A protein surface that mixes aromatic rings, aliphatic side chains and polar groups poses a double problem for a binder. It must cover the greasy parts closely, yet find partners for any polar groups it buries along the way. That was the problem at this site on an S-protein homolog from the buttercup family, Ranunculaceae, and the binder was a nanobody of 121 residues.

The target sequence, possibly one domain of the protein: MGFGFSSNKIHGSKLTQLLLVAVMFLLWECSSVSGQRWISQIKTTVSVWNQLSENSTQHTGLYLHCKSADDDLGPHVLGVGQEFKWKFYVNIWETTLFWCYMAWIDTDGRQVQGSFDVYKAKRDYRKSGYHYCPRYVKRRGIYGNGPEPMFTWAPKE

The starting nanobody: QVQLVESGGGLVQAGGSLRLSCAASGRTDGIAFTGWFRQAPGKEREFVAVVYWVGDSTDYAHSVKGRFTISRDNAKNTVYLQMNSLKPEDTAVYYCAVLQVPPPRSGKYYWGQGTQVTVSS

Predicted complex (target, then binder):
Amino acid sequence: MGFGFSSNKIHGSKLTQLLLVAVMFLLWECSSVSGQRWISQIKTTVSVWNQLSENSTQHTGLYLHCKSADDDLGPHVLGVGQEFKWKFYVNIWETTLFWCYMAWIDTDGRQVQGSFDVYKAKRDYRKSGYHYCPRYVKRRGIYGNGPEPMFTWAPKE
Amino acid sequence: QVQLVESGGGLVQAGGSLRLSCAASGRTDGIAFTGWFRQAPGKEREFVAVVYWVGDSTDYAHSVKGRFTISRDNAKNTVYLQMNSLKPEDTAVYYCAVLQVPPPRSGKYYWGQGTQVTVSS
Repeated sequence: MGFGFSSNKIHGSKLTQLLLVAVMFLLWECSSVSGQRWISQIKTTVSVWNQLSENSTQHTGLYLHCKSADDDLGPHVLGVGQEFKWKFYVNIWETTLFWCYMAWIDTDGRQVQGSFDVYKAKRDYRKSGYHYCPRYVKRRGIYGNGPEPMFTWAPKE
Repeated sequence: QVQLVESGGGLVQAGGSLRLSCAASGRTDGIAFTGWFRQAPGKEREFVAVVYWVGDSTDYAHSVKGRFTISRDNAKNTVYLQMNSLKPEDTAVYYCAVLQVPPPRSGKYYWGQGTQVTVSS
């Protein structure tokens, strides 16, 4: 559980008011601008790209549905070369996590699907250039900034 | 649980047309896409066309582009495959399939029983 929730800003002599508001909002639907709640004041961006036709003339749509514990980002279909991106603050405990369900159909009719932790603060915050995490969906797997896939699709039966 | 019923197959002369229907019933919410596949005798099943419910985008196998059109009617929970300029090599059993994506992290594929399309020369 992170301190990613905010419903109020903190100003000047607001420390006293924060204490009063905190007592009244013990279920904590409030957010604050306190630097102690976020590991950085700069939002992290995750971007998922459909690159399923790389080295192929066939264009394949990518079904994508991403969620965190607190957010449902809704379903999307990406055409080849299209992206879906979102921004968020990483909590100070580094427990921020987004997972995405993905599905597409290969040229031979093989139905390909999987669910992947496309952003995981304990894995990604210090390794992915801090604030931008691209994820390239390719036929061999899902790639980040490195030459090897972060995830691979299930083996062919 | 989704039930799929294909219809519209039959015998047609080369150059002719057929329209296949795939009617979905049962729990039809959460369908991510509907696709058509075909299998000729002695061959592996191959992709034909797909329509995605989000955004209404479509895609086609190279061998059918320009001749086949996939479409959907949300009110009837039905997906159609309009097949024009049919060739003998289009002869196959045609199957529809859907990917239903219930929460949380995985979907399930459902297949119809298949409908025979035969194209005579």

Every structure and outcome here reflects how a prediction model saw the interface, and none was measured in a laboratory. Residues are numbered sequentially along each chain, not by an antibody scheme. A script chose the replacements, and each mutant was built on the current lead and compared with it. The first lead was the starting nanobody, which the model could not place reliably on the target.

## Mutant 1: Y52V

Y52V, in the nanobody's CDR2 loop, made predicted binding weaker. Valine traded a large ring and its hydroxyl for a short, branched hydrocarbon. Neither design had a dependable position on the target, so the decline could not be traced to a lost contact.

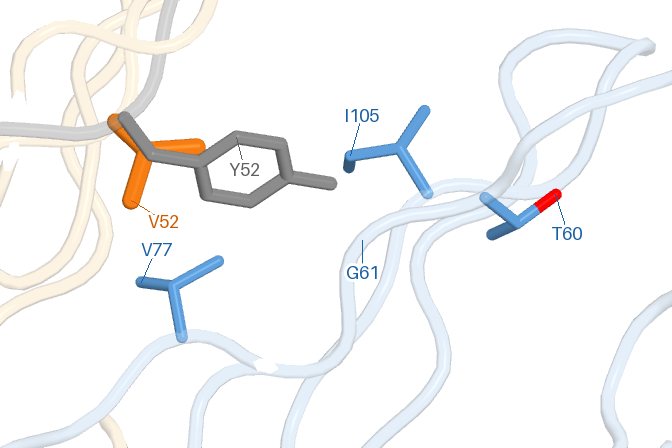
Y52V with target Thr60, Gly61, Val77 and Ile105; in all close-ups the old side chain is gray, the new one orange and the target's residues blue. These views use one predicted model apiece and draw its polar contacts as dashes; the text goes by what most predictions agree on, which may be fewer bonds.

## Mutant 2: Y52L and L99G

The calculation disfavored the pairing of Y52L in CDR2 with L99G in CDR3. Leucine kept position 52 hydrophobic but gave up the ring, while glycine removed the side chain at 99 altogether. The placement remained uncertain, and either replacement could have been responsible.

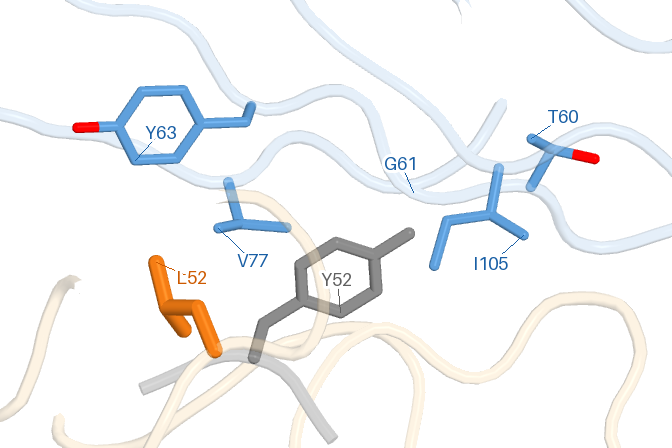
Y52L with target Thr60, Gly61, Tyr63, Val77 and Ile105.

## Mutant 3: G107Y

G107Y, in CDR3, was expected to hurt. Glycine takes little room and allows backbone angles that other residues resist, so a tyrosine may have crowded or strained the loop. There were no trustworthy contacts against which to check that idea.

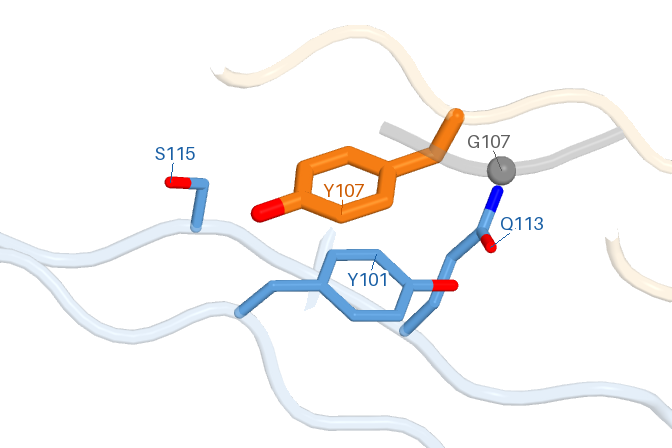
G107Y with target Tyr101, Gln113 and Ser115.

## Mutant 4: S106D

With S106D, one step back along CDR3, predicted binding was essentially unchanged. Exchanging a small hydroxyl for a negative charge brought no evident cost, but it did not settle the nanobody on the target either. The starting design remained the current lead.

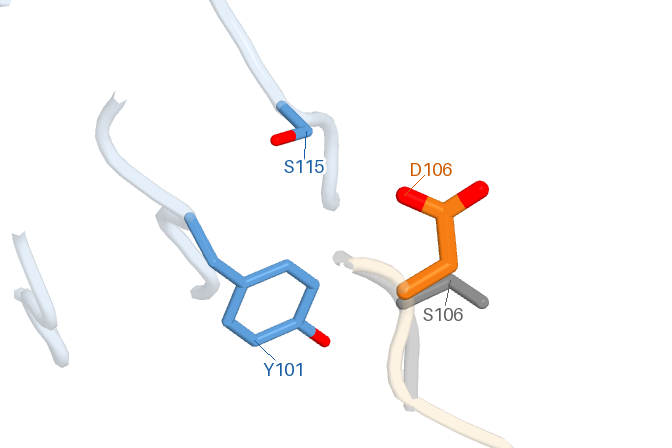
S106D with target Tyr101 and Ser115.

## Mutant 5: Y52Q and L99V

Combining Y52Q with L99V gave weaker predicted binding. Glutamine offered a flexible amide in place of the CDR2 ring, and valine shortened the CDR3 leucine by one carbon. The model again found no convincing arrangement, and the two effects could not be separated.

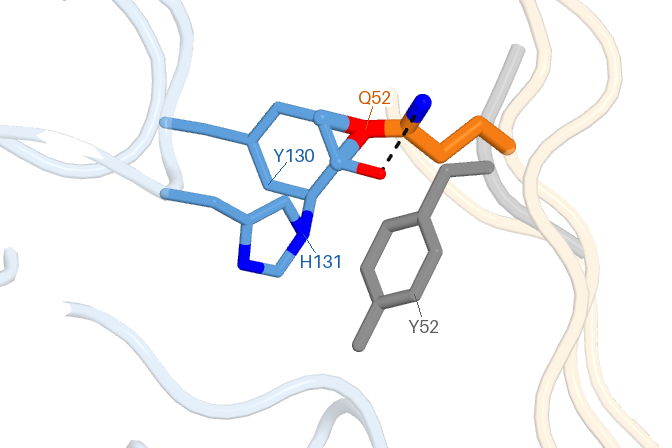
Y52Q with target Tyr130 and His131, the old binder laid onto the new pose.

## Mutant 6: G107A

G107A was disfavored by the calculation. It added only a methyl group to CDR3, yet it fared poorly, as tyrosine had. That suggested a need for glycine's backbone freedom or its lack of a side chain, although the structures were too uncertain to confirm either.

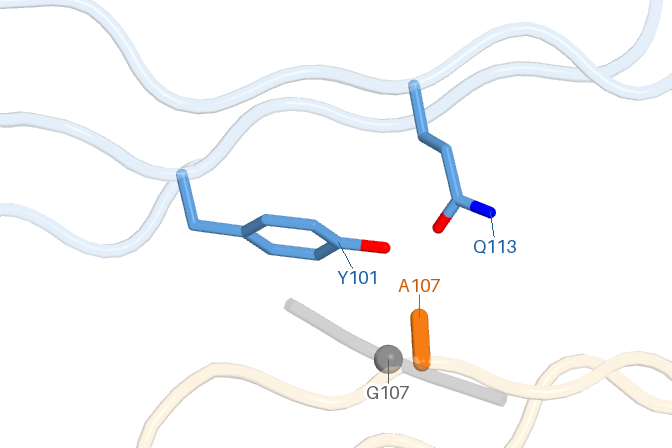
G107A with target Tyr101 and Gln113.

## Mutant 7: Y52P

Proline at position 52, Y52P, was expected to hurt binding. It removed the aromatic ring, took away a backbone hydrogen-bond donor and restricted the shape of CDR2. Any of these could have mattered, and no reliable interface emerged to distinguish them.

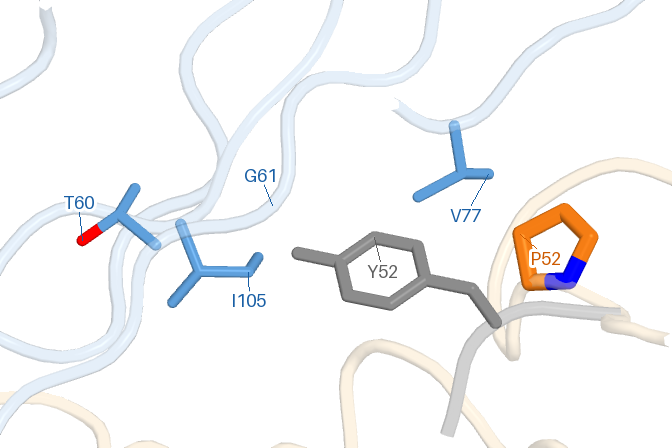
Y52P with target Thr60, Gly61, Val77 and Ile105.

## Mutant 8: Y52Q

Predicted binding was weaker with Y52Q on its own, so glutamine was unfavorable even with the nanobody's Leu99 intact. The placement was still unresolved. Neither a hydrocarbon nor a polar amide had stood in for tyrosine, which hinted that its ring, perhaps together with its hydroxyl, was valuable.

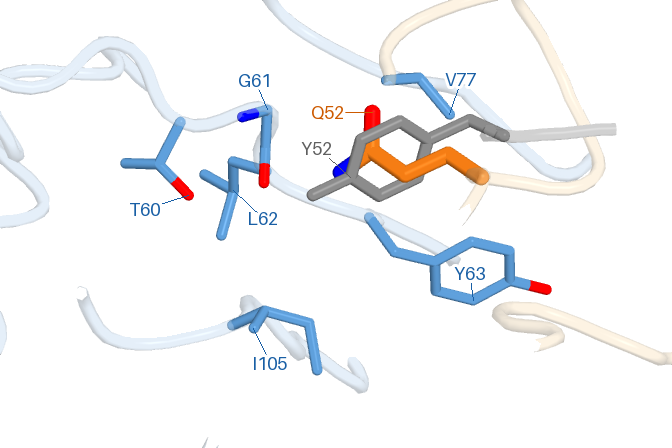
Y52Q with target Thr60, Gly61, Leu62, Tyr63, Val77 and Ile105.

## Mutant 9: A32W

The calculation came out against A32W, in CDR1. Tryptophan can bury a great deal of surface, but only where there is space for it. A position that held alanine may have lacked that space, though no firm contacts were available to show a clash.

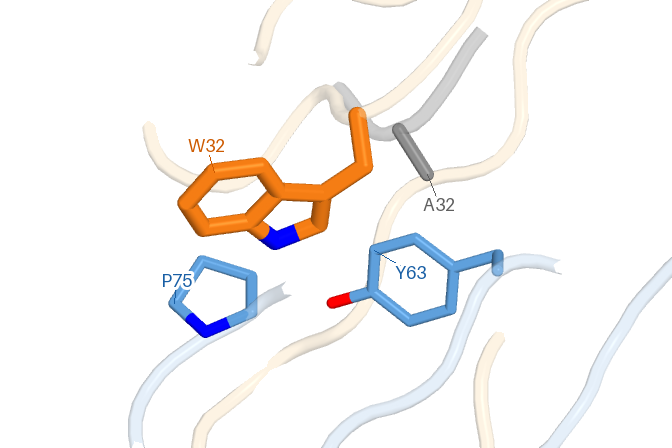
A32W with target Tyr63 and Pro75.

## Mutant 10: L99T

L99T weakened predicted binding. This time the CDR3 leucine was replaced alone, by a shorter and more polar residue. Every mutant that had shrunk this side chain had fared worse, consistent with a need for hydrophobic bulk, but the model still could not dock the nanobody with any certainty.

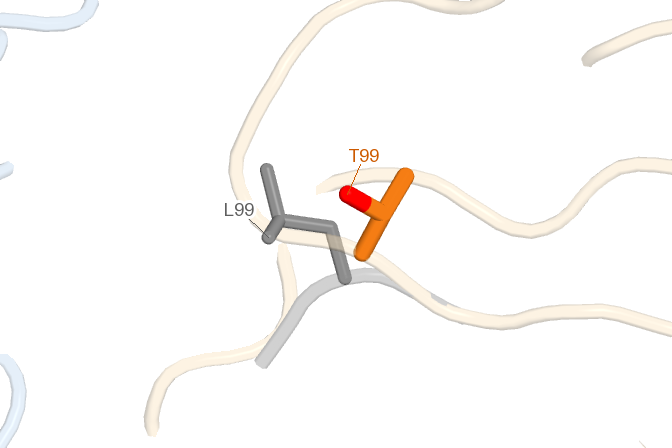
L99T, the old binder laid onto the new pose, with no target residue close enough to be drawn.

## Mutant 11: R105K

R105K, in CDR3, made predicted binding stronger, and this mutant became the current lead. The replacement kept the positive charge while exchanging a broad guanidinium group for a compact amine. For the first time the nanobody took up a credible position. Its new lysine only grazed the target's Tyr101 and Ser115, so direct contact hardly explained the gain. The effect may have been indirect, through the way the loop sat.

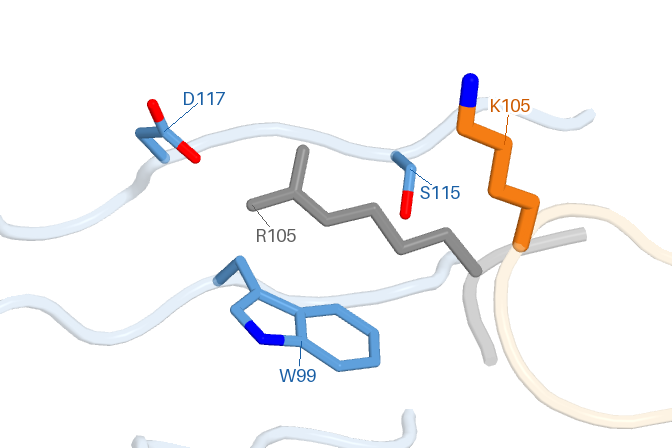
R105K with target Trp99, Ser115 and Asp117.

## Mutant 12: F33Q

F33Q, in CDR1, was strongly disfavored by the calculation. In the current lead, the nanobody's Phe33 lay against the target's Ile105, a natural match of ring and hydrocarbon. With glutamine there, the model lost its well-defined complex. A flexible, polar side chain was probably a poor cover for that isoleucine.

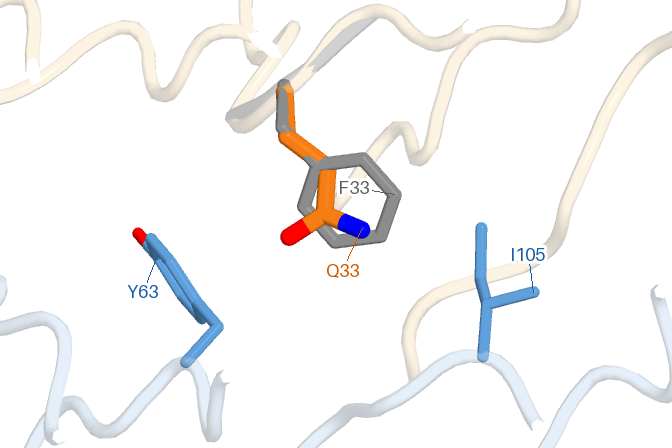
F33Q with target Tyr63 and Ile105, the mutant laid onto the earlier design's pose.

## Mutant 13: F33W and S106G

Together, F33W in CDR1 and S106G in CDR3 were expected to hurt a great deal. Before the change, the nanobody's Phe33 rested on target Ile105, and its Ser106 brushed target Tyr101 and Gln113. Afterward no reliable placement remained. The larger ring may have fitted badly, or the glycine may have loosened CDR3; this mutant alone could not say which.

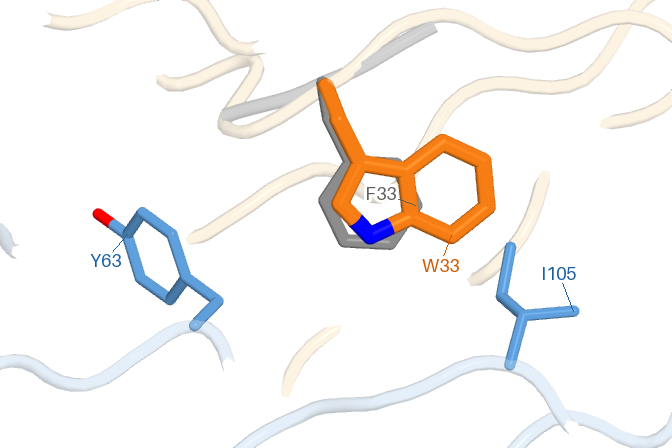
F33W with target Tyr63 and Ile105, the mutant laid onto the earlier design's pose.

## Mutant 14: F33Y

Predicted binding became much stronger with F33Y, which was carried forward alongside R105K as the current lead. Tyrosine kept the packing that phenylalanine had made on target Ile105. It also reached the target's Gln111, both packing against it and forming a hydrogen bond.

Farther along the nanobody, Tyr109 in CDR3 gained hydrogen bonds to the backbone of target Gln111 and to target Gln113. One added hydroxyl thus appeared to tie a hydrophobic contact to the polar strand next door, and may have helped seat CDR3 as well.

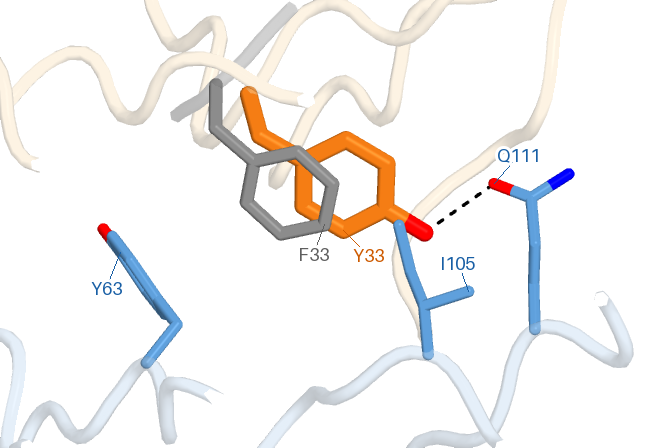
F33Y with target Tyr63, Ile105 and Gln111.

## Mutant 15: Y33K

Y33K made predicted binding far weaker. Tyrosine's packing on target Ile105 and Gln111 and its hydrogen bond to Gln111 gave way to a complex the model could no longer define. Lysine is long and can donate hydrogen bonds, but it has no flat face and is costly to bury. As with glutamine, a polar tip seemed insufficient without the ring.

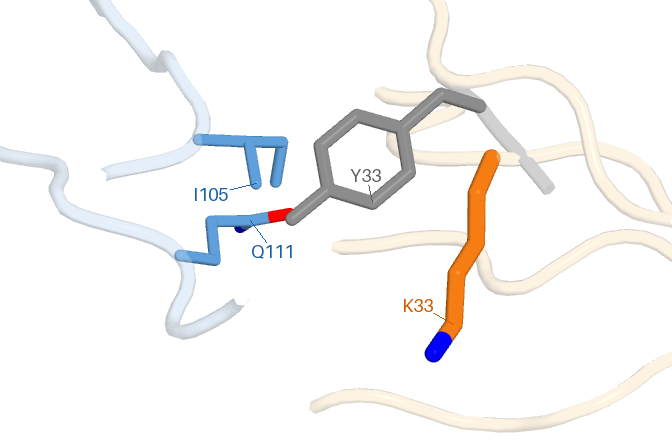
Y33K with target Ile105 and Gln111.

## Mutant 16: D59L

The calculation heavily disfavored D59L, in CDR2. The nanobody's Asp59 had packed against the target's His59 and formed a hydrogen bond to the backbone of target Gly61. Leucine, similar in shape but nonpolar, only skimmed target His59, Gly61 and Gly79.

The nanobody also shifted. Its Tyr33 lost the packing on target Gln111, and its Tyr109 lost the hydrogen bond to target Gln113. The aspartate's bond to the target loop had plausibly helped to hold the whole interface in register.

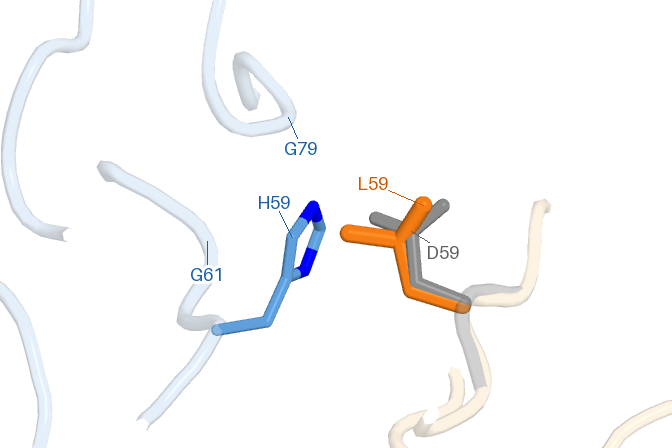
D59L with target His59, Gly61 and Gly79, the old binder laid onto the new pose.

## Mutant 17: Y33W

Y33W was expected to hurt severely. The tyrosine's contacts with target Ile105 and Gln111 were lost along with any dependable placement. Here tryptophan was the only change, so being aromatic was not enough for the model. The double ring was probably too wide, and its NH could not occupy the place of tyrosine's hydroxyl.

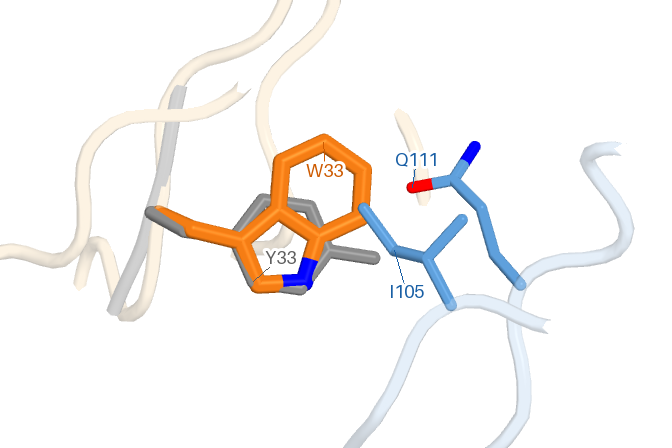
Y33W with target Ile105 and Gln111, the mutant laid onto the earlier design's pose.

## Mutant 18: P103D and K105R

The CDR3 pair P103D and K105R was favored by the calculation and became the current lead. The nanobody's Lys105 had by now no consistent contact with the target, whereas the restored arginine packed on target Trp99, a partner well suited to its flat, charged group. Asp103 made only glancing contact with target Lys67, as proline had, so the opposite charges could not be taken for a salt bridge.

Elsewhere, the nanobody's Leu99 gained packing on target Tyr101, and its Pro104 on target His65 and Lys67. In exchange, its Gly107 lost a backbone hydrogen bond to target Gln113, and its Tyr109 lost the hydrogen bonds to target Gln111 and Gln113. CDR3 appeared to have resettled, trading polar bonds for packing. Neither replacement could be credited alone, and since lysine had earlier outperformed arginine, the preference at this position seemed to depend on the other residues present.

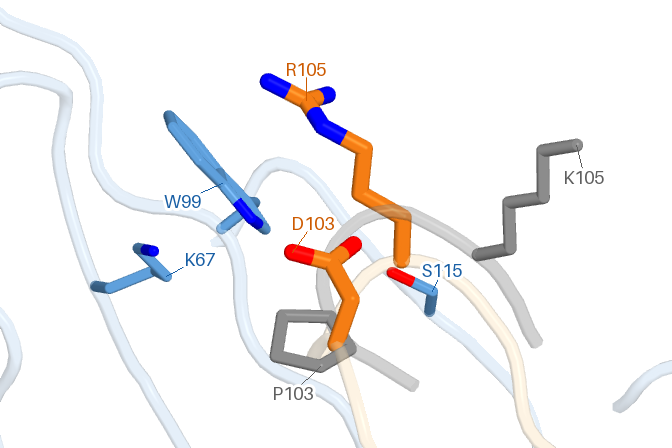
K105R and P103D with target Lys67, Trp99 and Ser115, the old binder laid onto the new pose.

## What the target wanted

That last mutant was the best design overall, with a confidently modelled interface and far stronger predicted binding than the start. Because position 105 had returned to arginine, it differed from the starting nanobody only by F33Y and P103D.

The final sequence: QVQLVESGGGLVQAGGSLRLSCAASGRTDGIAYTGWFRQAPGKEREFVAVVYWVGDSTDYAHSVKGRFTISRDNAKNTVYLQMNSLKPEDTAVYYCAVLQVPDPRSGKYYWGQGTQVTVSS

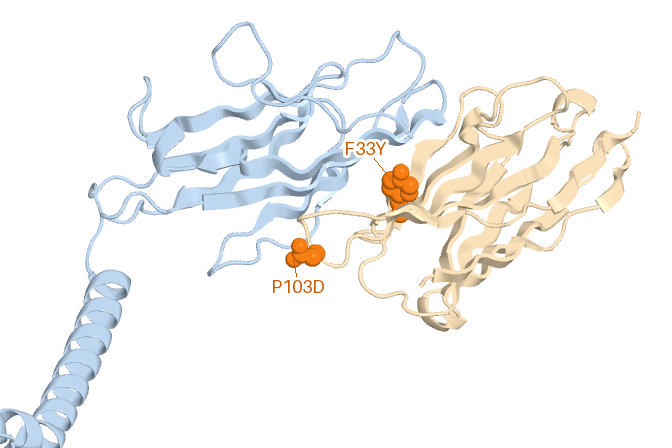
The whole final complex, with the target pale blue, the binder pale orange and the side chains that differ from the start as orange spheres.

Most clearly, the predictions favored tyrosine at nanobody position 33, where one side chain covered target Ile105 and hydrogen-bonded to Gln111. Hydrophobic neighbors completed this patch: the nanobody's Phe47 and Val50 lay on target Ile105, its Phe37 on target Gly109 and Gln111, and its Tyr109 on target Gln111 and Gln113.

In CDR2 they favored residues able to bond to the target's backbone. The nanobody's Tyr52 hydrogen-bonded to target Gly61 while packing on Tyr63 and Val77, a double role that may explain why no substitute matched it. Asp59 of the nanobody had bonded to the same glycine in an earlier lead, and was much preferred to leucine.

Over the target's rings, the modelled interface used mostly small or aliphatic side chains. The nanobody's Ala32 met target Tyr63, its Val54 met Pro75, its Leu99 met Tyr101, and its Val101 met both tyrosines. Its Pro104 rested on target His65 and Lys67 with a backbone hydrogen bond to Ser115, and its Arg105, favored in the company of Asp103, lay on target Trp99. Of these, Val54, Val101 and Pro104 were never varied.

The predictions argued against enlarging the nanobody's Ala32 to tryptophan or adding a side chain at Gly107, and against shrinking Tyr52 or Leu99, although those comparisons came from uncertain structures. They weighed most heavily against a nonpolar leucine at position 59, and against a flexible polar chain or an oversized ring at position 33.